# A nanobody against ferrous iron transport protein A

The target was ferrous iron transport protein A from Micrococcales.

Target sequence: MTLHESPVGASFRVTAVRLSAPAALRLSEMGIRLGTLAYVSQRAAFGGRVVAVAGSRFALDGGTAGLIDVEALAGRP

Starting nanobody, numbered sequentially: QVQLQESGGGLVEAGGSLRLSCLGSGLTGSNYSMGWFRQAPGKEREFVASISLYLGVTNYADSVKGRFTISRDNAKNTVYLQMSSLKPEDTAVYYCAGYSIRTGEVWGQGTQVTVSS

Computed backbone of the complex, before any changes:
């Protein structure tokens, strides 16, 4: 399942990032990479999601969210 | 305060090209996105294209893929929509929109694009 399909409040682990190498590097610099634990805090425009990671929040557009594979977690990280 | 101003709309023959511009003012922060929507008479507003300004990731509606290109000029705070191979079905009012966590959604006033056969 992808981040695009994740509901607000969902906790998840990143299982793949299917972005280009430059975009994946920029996302990794923000703290979002393979193995990252995070949760969806809000909806964003353009079908996007706001992701909370380590006390920071990042808006990801719907296209980006659809290229990040996630595994849903039953509880909080 | 964030404001968006569209320009570049007009009348063009089928097969032609137009470039729309969206000048943003007051946009701040490190992670925001901008994009284009359109609304034809009697229809709901539909997504056309978006760009993540930090990541550079673009997204397109299936109906415009391969014909439209979204791009940006950070020095001018401007996002462009290059439209090519235009069809009568592309006739609509085109709206620029922006989103950031700090400002939420912001919309421009719209610019008319008319494609004649």
């Amino acid at each position: 399942m992808t981040l695009h399909e994740s509901p607000v409040g969902a906790s998840f682990r990143v299982t793949a990032v299917r972005l280009s190498a430059p975009a994946a590097l920029r996302l990794s610099e923000m703290g979002i990479r393979l193995g990252t634990l995070a949760y969806v805090s809000q909806r964003a425009a353009f079908g996007g999601r706001v992701v909370a990671v380590a006390g920071s929040r990042f808006a990801l557009d719907g296209g980006t969210a659809g290229l990040i594979d996630v595994e849903a977690l039953a509880g909080r990280p | 305060q964030v404001q968006l101003q569209e320009s570049g709309g007009g009348l063009v023959e089928a097969g032609g090209s137009l470039r729309l511009s969206c000048l943003g003012s007051g946009l701040t922060g490190s992670n925001y996105s901008m994009g284009w929507f359109r609304q034809a008479p009697g229809k709901e507003r539909e997504f056309v294209a978006s760009i993540s300004l930090y990541l550079g990731v673009t997204n397109y509606a299936d109906s415009v893929k391969g014909r439209f290109t979204i791009s940006r000029d950070n020095a001018k705070n401007t996002v462009y929509l290059q439209m090519s191979s235009l069809k009568p079905e592309d006739t609509a009012v085109y709206y620029c929109a922006g989103y950031s966590i700090r400002t939420g959604e912001v919309w421009g006033q719209g610019t008319q694009v008319t494609v004649s056969s």

All structures and binding changes were computed predictions, not measurements.

## N31I and V57K

The binder's Asn31, in CDR1, grazed target Met30, Phe58 and Ala59, while its Val57, in CDR2, grazed target Leu19, Ala23, Asp61 and Thr64. The sequence containing both swaps was predicted to bind more loosely. It could not be placed reliably, and neither swap could be blamed individually. The starting design remained the template, the best design so far.

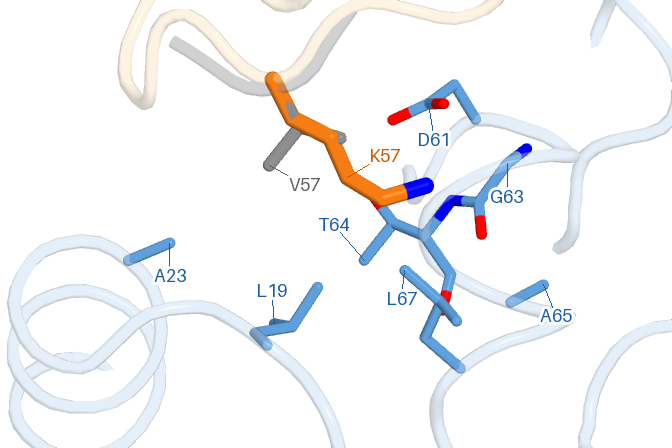
V57K laid onto the earlier pose near target Leu19, Asp61 and Thr64, with the old side chain gray, the new one orange and target residues blue. The close-ups each come from a single predicted structure, whose polar contacts are dashed; the text goes by what most predictions agree on, which may be fewer bonds.

## S33T, Y99D, I101V and E105L

Binder Ser33 lay against target Phe46. In CDR3, Tyr99 covered target Ala44, Ala45 and Ala59, Ile101 met target Val50 and Arg57 through Ala59, and Glu105 touched target Ala45. These swaps left predicted binding about the same, and the template stayed. Thr33 added target Asp61, Asp99 hydrogen-bonded to the target's Ala45 backbone, Val101 lost target Arg57, and Leu105 kept its contact. Gains and losses may have cancelled.

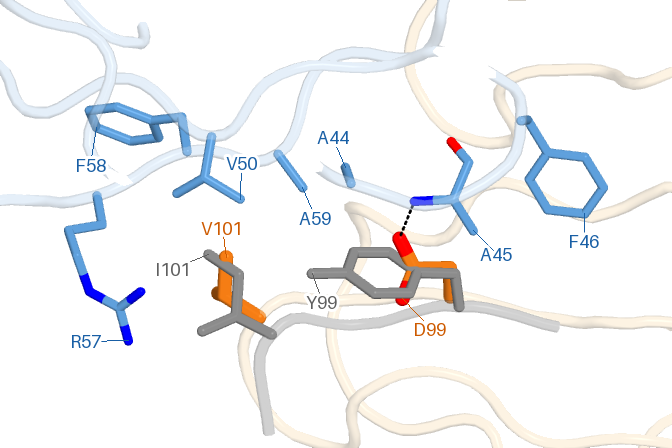
Y99D and I101V with target Ala45, Phe46, Val50 and Ala59.

## S30R and E105Q

Binder Ser30, in CDR1, had no lasting contact, and Glu105 rested on target Ala45. This variant was predicted to be better able to bind and became the template. Arg30 made no lasting contact and Gln105 kept target Ala45, while binder Leu55 and Val57 gained target Thr64 and Gly63, respectively. A neutral amide may suit the nonpolar alanine better than a charge, but neither swap was tested alone.

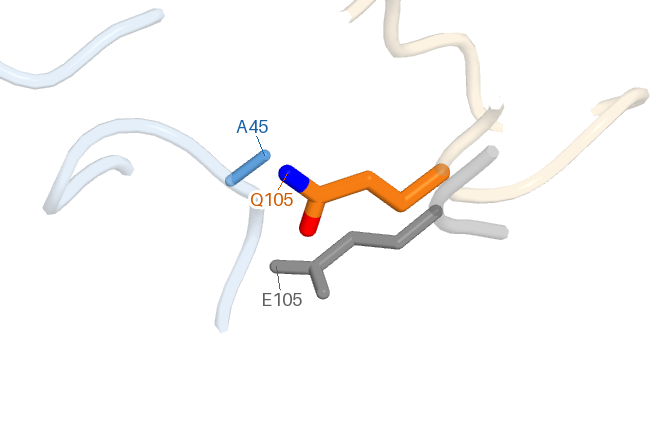
E105Q beside target Ala45.

## V57Y

Binder Val57 now touched Gly63 in a target helix. What V57Y produced was weaker predicted binding, so it was dropped. No dependable pose emerged; the long phenol side chain may have fitted poorly there.

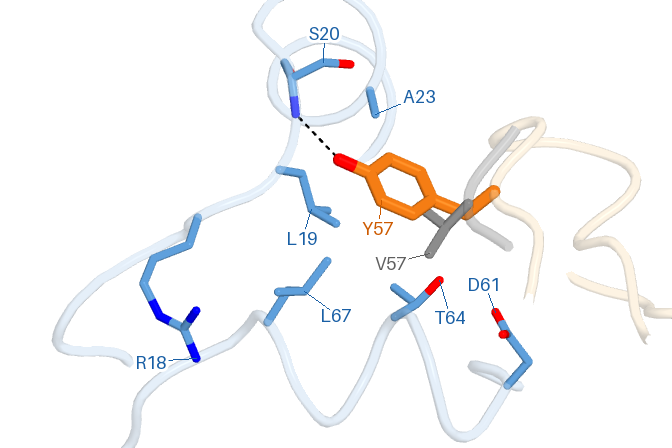
V57Y near target Leu19, Ala23, Asp61 and Thr64.

## G35E

Binder Gly35, in CDR1, brushed Phe46 on a target loop. With glutamate there, predicted affinity fell sharply, and the template was kept. The pose was uncertain. Because binder Phe37, Phe47 and Ser50 also surrounded that target ring, glycine probably left space that a charged side chain would crowd.

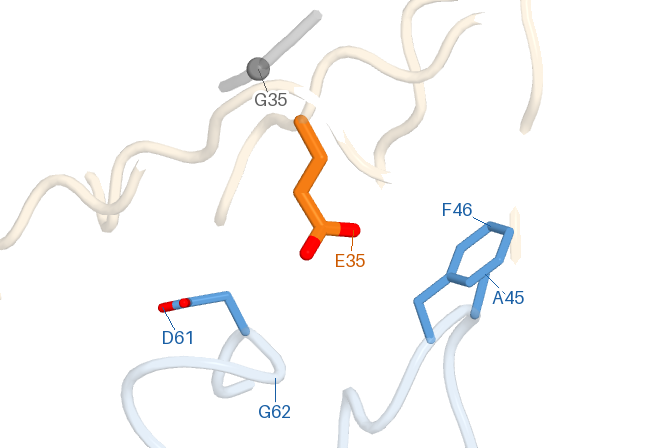
G35E near target Ala45, Phe46 and Asp61.

## S33G

Binder Ser33, in CDR1, lay against target Phe46. As for S33G, the binder ended up binding worse in the prediction, and serine stayed. No reliable pose was found. Removing the side chain may have cost support for the target ring or loosened the binder's loop.

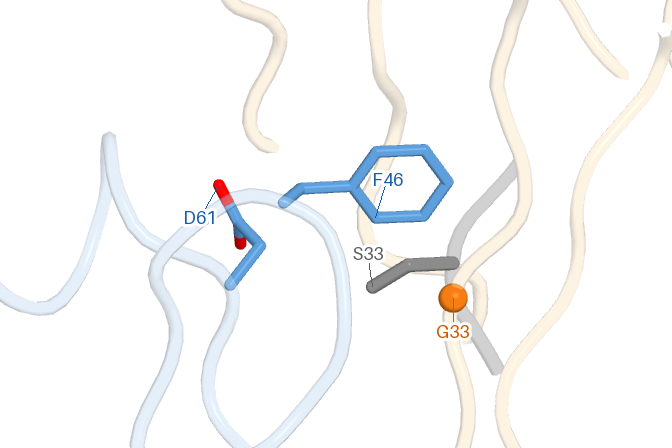
S33G beside target Phe46 and Asp61.

## S33I

Binder Ser33 offered target Phe46 only a small polar side chain. The sequence containing S33I was predicted to bind more tightly and became the template. Ile33 kept that contact and reached target Ala59, Leu60 and Asp61. Its branched hydrocarbon probably filled space that serine and glycine left empty, outweighing a lost backbone hydrogen bond between binder Tyr54 and target Arg26.

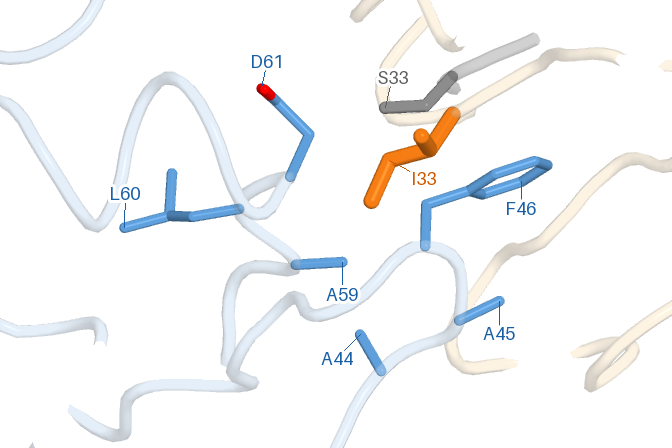
S33I among target Phe46, Ala59, Leu60 and Asp61.

## G56D and T103E

Neither binder Gly56, in CDR2, nor Thr103, in CDR3, touched the target consistently. Together the swaps improved predicted binding and were carried forward. Asp56 grazed target Arg26, while Glu103 made no lasting contact. Binder Tyr54 regained its backbone bond to target Arg26, though binder Arg72 also came near that positive charge. Aspartate may have complemented the target arginine, but its contribution was not isolated.

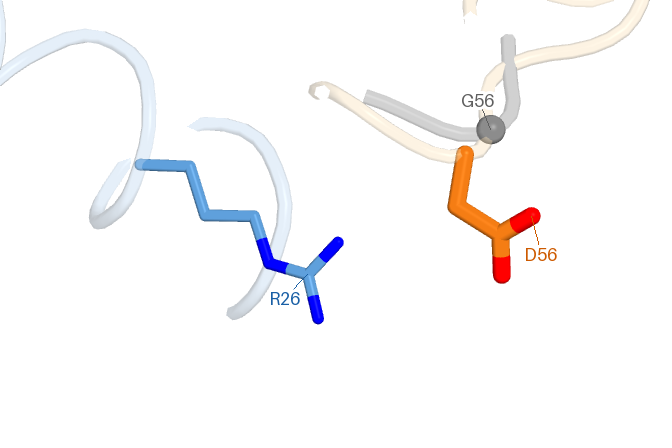
G56D beside target Arg26.

## V57H

In this template, binder Val57 lightly touched target Leu19, Ala23 and Thr64. The V57H variant was predicted to be less able to bind and was set aside. His57 met target Leu19 and Gly63 and hydrogen-bonded to target Thr64, while binder Arg72 left target Arg26. These apparently favorable changes did not explain the loss.

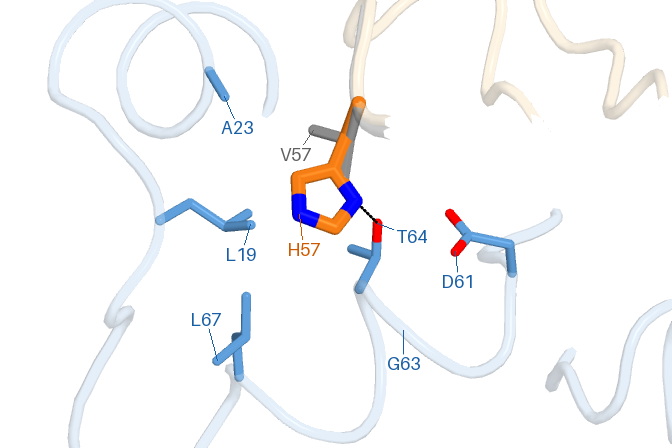
V57H with target Leu19, Gly63 and Thr64.

## G29F, I51A, L53A and V57H

Binder Gly29 in CDR1 and Ile51 and Leu53 in CDR2 had no lasting contacts, while Val57 still grazed target Leu19, Ala23 and Thr64. What these swaps produced was tighter predicted binding, and all entered the template.

Phe29 and Ala51 stayed out of contact, Ala53 brushed target Ala59, and His57 rested against target Leu19 and Thr64. Binder Ser52 gained hydrogen bonds to target Asp61 and Thr64. Binder Tyr54 gained one to the target's Ala59 backbone but lost its packing against target Arg26, from which binder Arg72 also withdrew. The smaller side chains may have let CDR2 settle differently. Since histidine alone had scored worse, the gain evidently depended on one or more of its companions.

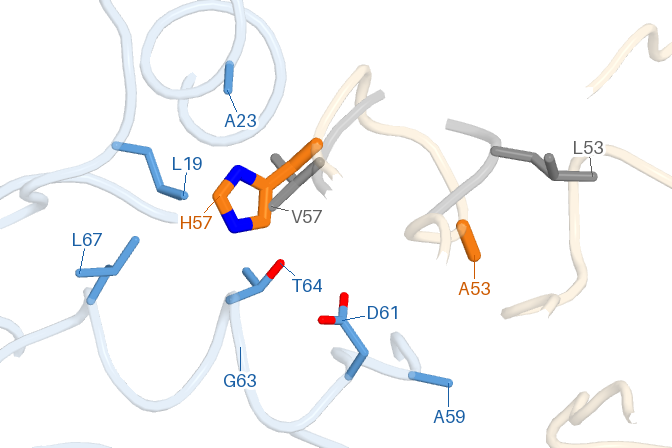
V57H and L53A with target Leu19, Ala59, Asp61 and Thr64.

## N59D and Y99S

Binder Asn59, in CDR2, touched target Gly63. Binder Tyr99 covered target Ala44, Ala45, Val50 and Ala59 and hydrogen-bonded to target Gln42 and the Arg43 backbone. With both swaps, predicted affinity fell, and the template stayed. Asp59 kept its contact, but Ser99 reached only target Ala45, bonding to its backbone. Lost coverage of the target's strands was a plausible cause, although the new charge may have contributed and Y99D had been tolerated in an earlier combination.

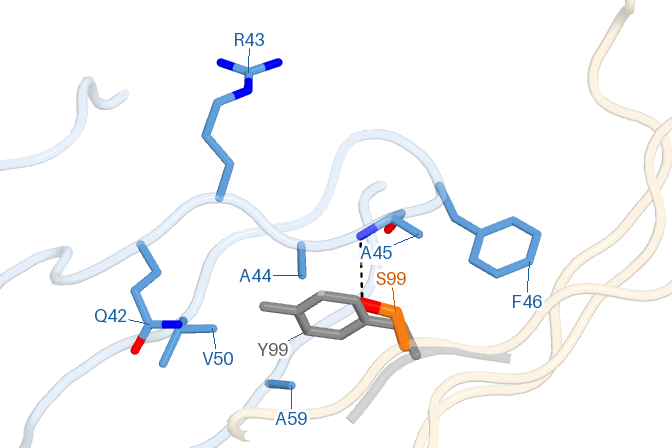
Y99S with target Gln42, Arg43, Ala45 and Val50.

## A53W

Binder Ala53 brushed target Ala59. With A53W, the binder ended up binding far worse in the prediction, so alanine stayed. Trp53 found no steady partner. Binder Ser52 lost its bond to target Thr64, and binder Tyr54 lost packing against target Phe58 and Ala59. The bulky ring probably disturbed its CDR2 neighbors, and contacts gained by binder Asn59 and Ala97 did not compensate.

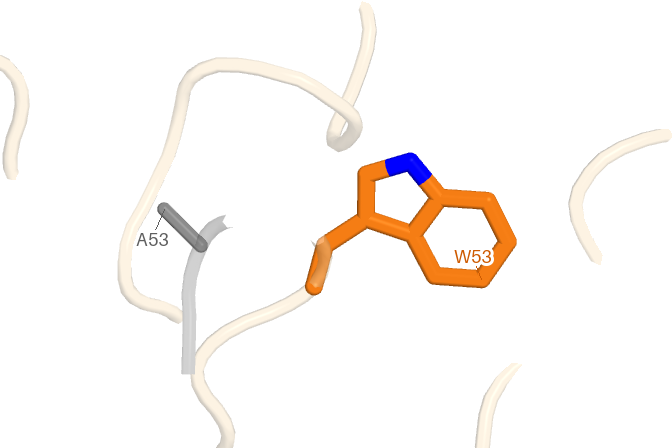
A53W with the old binder laid onto the new pose and no target residue close enough to draw.

## Q105W

Binder Gln105 rested on target Ala45. The sequence containing Q105W was predicted to bind far more loosely and was discarded. Trp105 added target Phe46, but binder Tyr99 lost target Val50. The large ring may have shifted CDR3, although these modest changes hardly explained so large a drop.

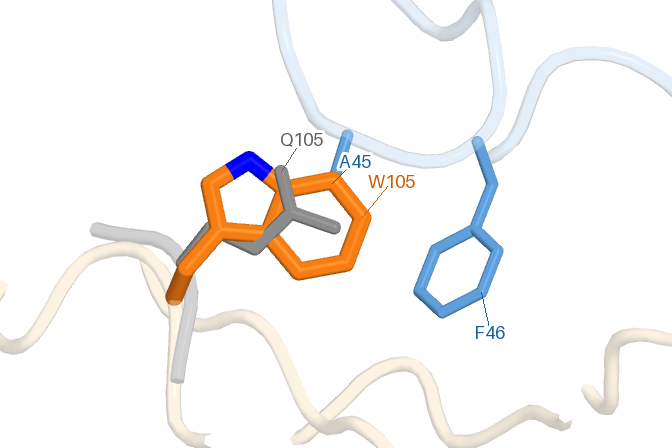
Q105W beside target Ala45 and Phe46.

## I33A, H57V, I101V and Q105D

Binder Ile33 met target Phe46 and Ala59 through Asp61, and His57 met target Leu19 and Thr64. Binder Ile101 lay on target Val50 and Arg57 through Ala59, and Gln105 on target Ala45. These swaps made predicted binding far worse, and none was kept. No trustworthy pose emerged. Every swap shortened a contacting side chain, so the cumulative loss of packing may have been responsible.

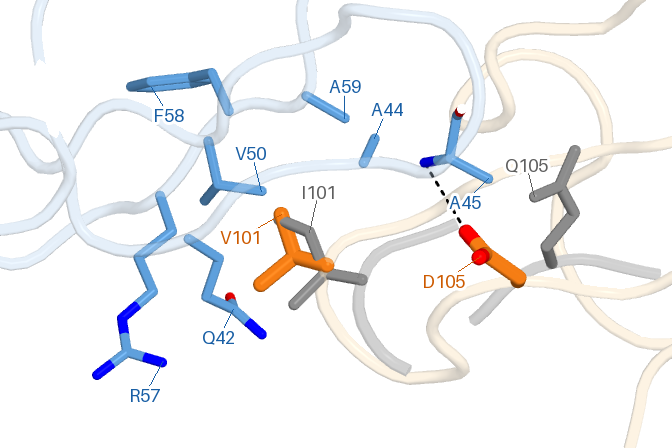
I101V and Q105D near target Ala45, Val50, Arg57 and Phe58.

## S52D and Y99F

Binder Ser52 hydrogen-bonded to target Asp61 and Thr64, and binder Tyr99 to target Gln42 and the Arg43 backbone. This variant was predicted to be much less able to bind, leaving the template unchanged. Asp52 bonded to target Thr64 and the Asp61 backbone but put two negative charges close together. Phe99 kept the ring's packing without its hydrogen bonds, and binder Tyr54 lost its bond to target Ala59. Either repulsion or the missing hydroxyl could have been costly.

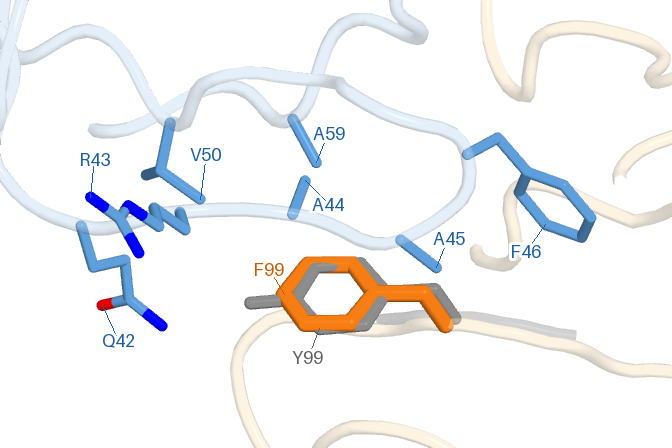
Y99F with target Gln42, Arg43, Ala44 and Val50.

## L55Y and G98N

Binder Leu55, in CDR2, lay against the target's helical Arg26, Leu27 and Thr64, while Gly98, in CDR3, brushed target Phe46. The pair produced much weaker predicted binding and was dropped. Tyr55 added target Ala23 and Leu60 and hydrogen-bonded to target Asp61 and Thr64, but binder Ser52 lost its bonds to that same pair. Tyrosine may have displaced a better arrangement, though Asn98, still brushing target Phe46, could have shared the blame.

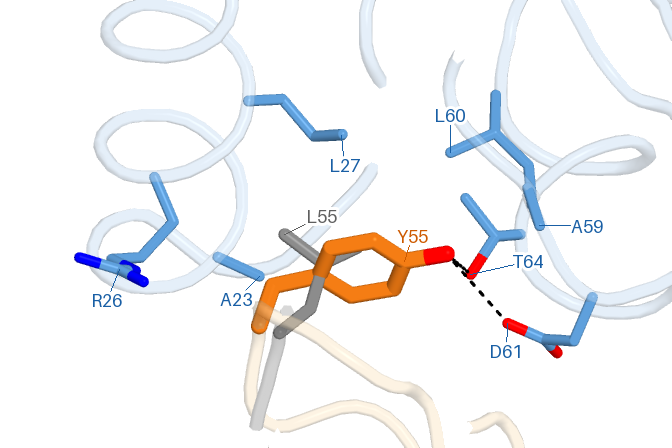
L55Y among target Arg26, Leu27, Asp61 and Thr64.

## G35N, S50K, Y54E and G98S

Binder Gly35, Ser50 and Gly98 bordered target Phe46. Binder Tyr54 contacted target Met30, Phe58 and Ala59, with hydrogen bonds involving target Arg26 and Ala59. With these swaps, predicted affinity fell steeply, and the template stayed. The variant could not be positioned reliably. Crowding the target's Phe46 and putting a charge against a nonpolar patch were both plausible causes.

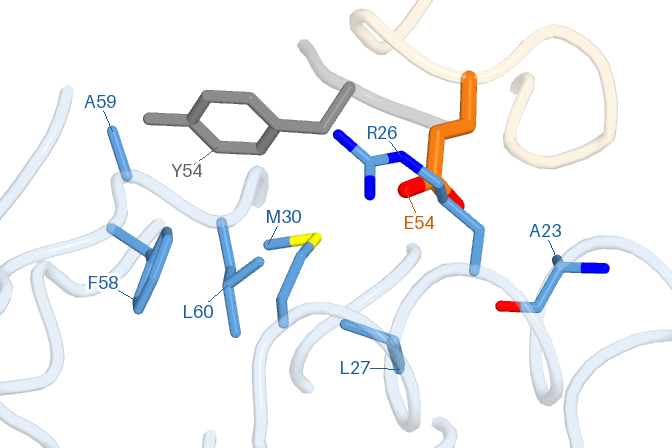
Y54E laid onto the earlier pose near target Arg26, Met30, Phe58 and Ala59.

## I33A, A53L, H57V and Q105L

Binder Ile33 spanned target Phe46 and Ala59 through Asp61, while Ala53 grazed target Ala59. Binder His57 touched target Leu19 and Thr64, and Gln105 touched target Ala45. The binder ended up binding far worse in the prediction, so these swaps were dropped. Ala33 retained only target Phe46, the other new residues made glancing contacts, and binder Ser52 lost its hydrogen bonds. Undoing parts of earlier gains probably loosened both CDR1 and CDR2.

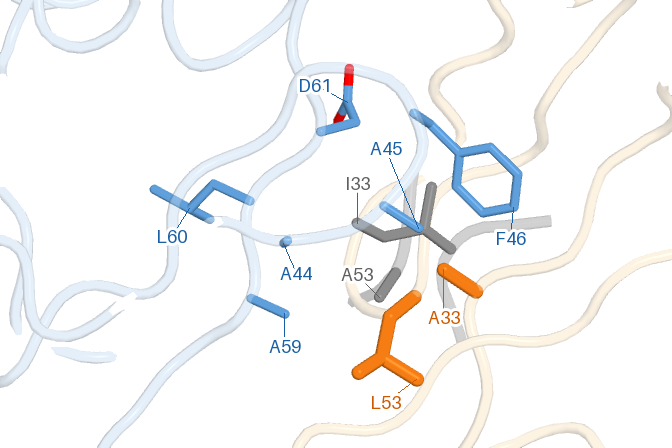
I33A and A53L with target Phe46, Ala59, Leu60 and Asp61.

## The resulting design

The best design carried G29F, S30R, S33I, I51A, L53A, G56D, V57H, T103E and E105Q. It was predicted to bind far better than the start, with a confidently modelled interface.

Final sequence: QVQLQESGGGLVEAGGSLRLSCLGSGLTFRNYIMGWFRQAPGKEREFVASASAYLDHTNYADSVKGRFTISRDNAKNTVYLQMSSLKPEDTAVYYCAGYSIREGQVWGQGTQVTVSS

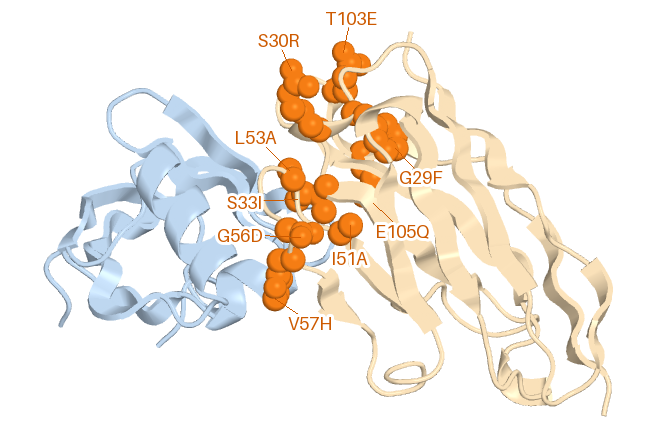
The final complex, with the target pale blue, the binder pale orange and side chains that differ from the start as orange spheres.

## What this target wants

The predictions favored enclosing the target's Phe46 with binder Ile33, Phe37, Phe47 and Ser50, leaving glycine at position 35. Branched, nonpolar isoleucine at 33 gave the only gain traced to a single swap.

Along the target's strands, they favored binder Tyr99 for its ring and hydroxyl, nonpolar Ile101, and neutral Gln105. In CDR2, the favored arrangement had a small, uncharged hydrogen-bonding residue at 52, a small residue at 53, and Tyr54 and Leu55 against the target's helices and neighboring strand. His57 was favored only in combination.

The predictions argued against tryptophan at binder positions 53 or 105, tyrosine at 57, glutamate at 35 and glycine at 33. Less certainly, they disfavored an acid at 52, facing target Asp61. Added contacts often failed to improve predicted binding when neighboring residues lost theirs.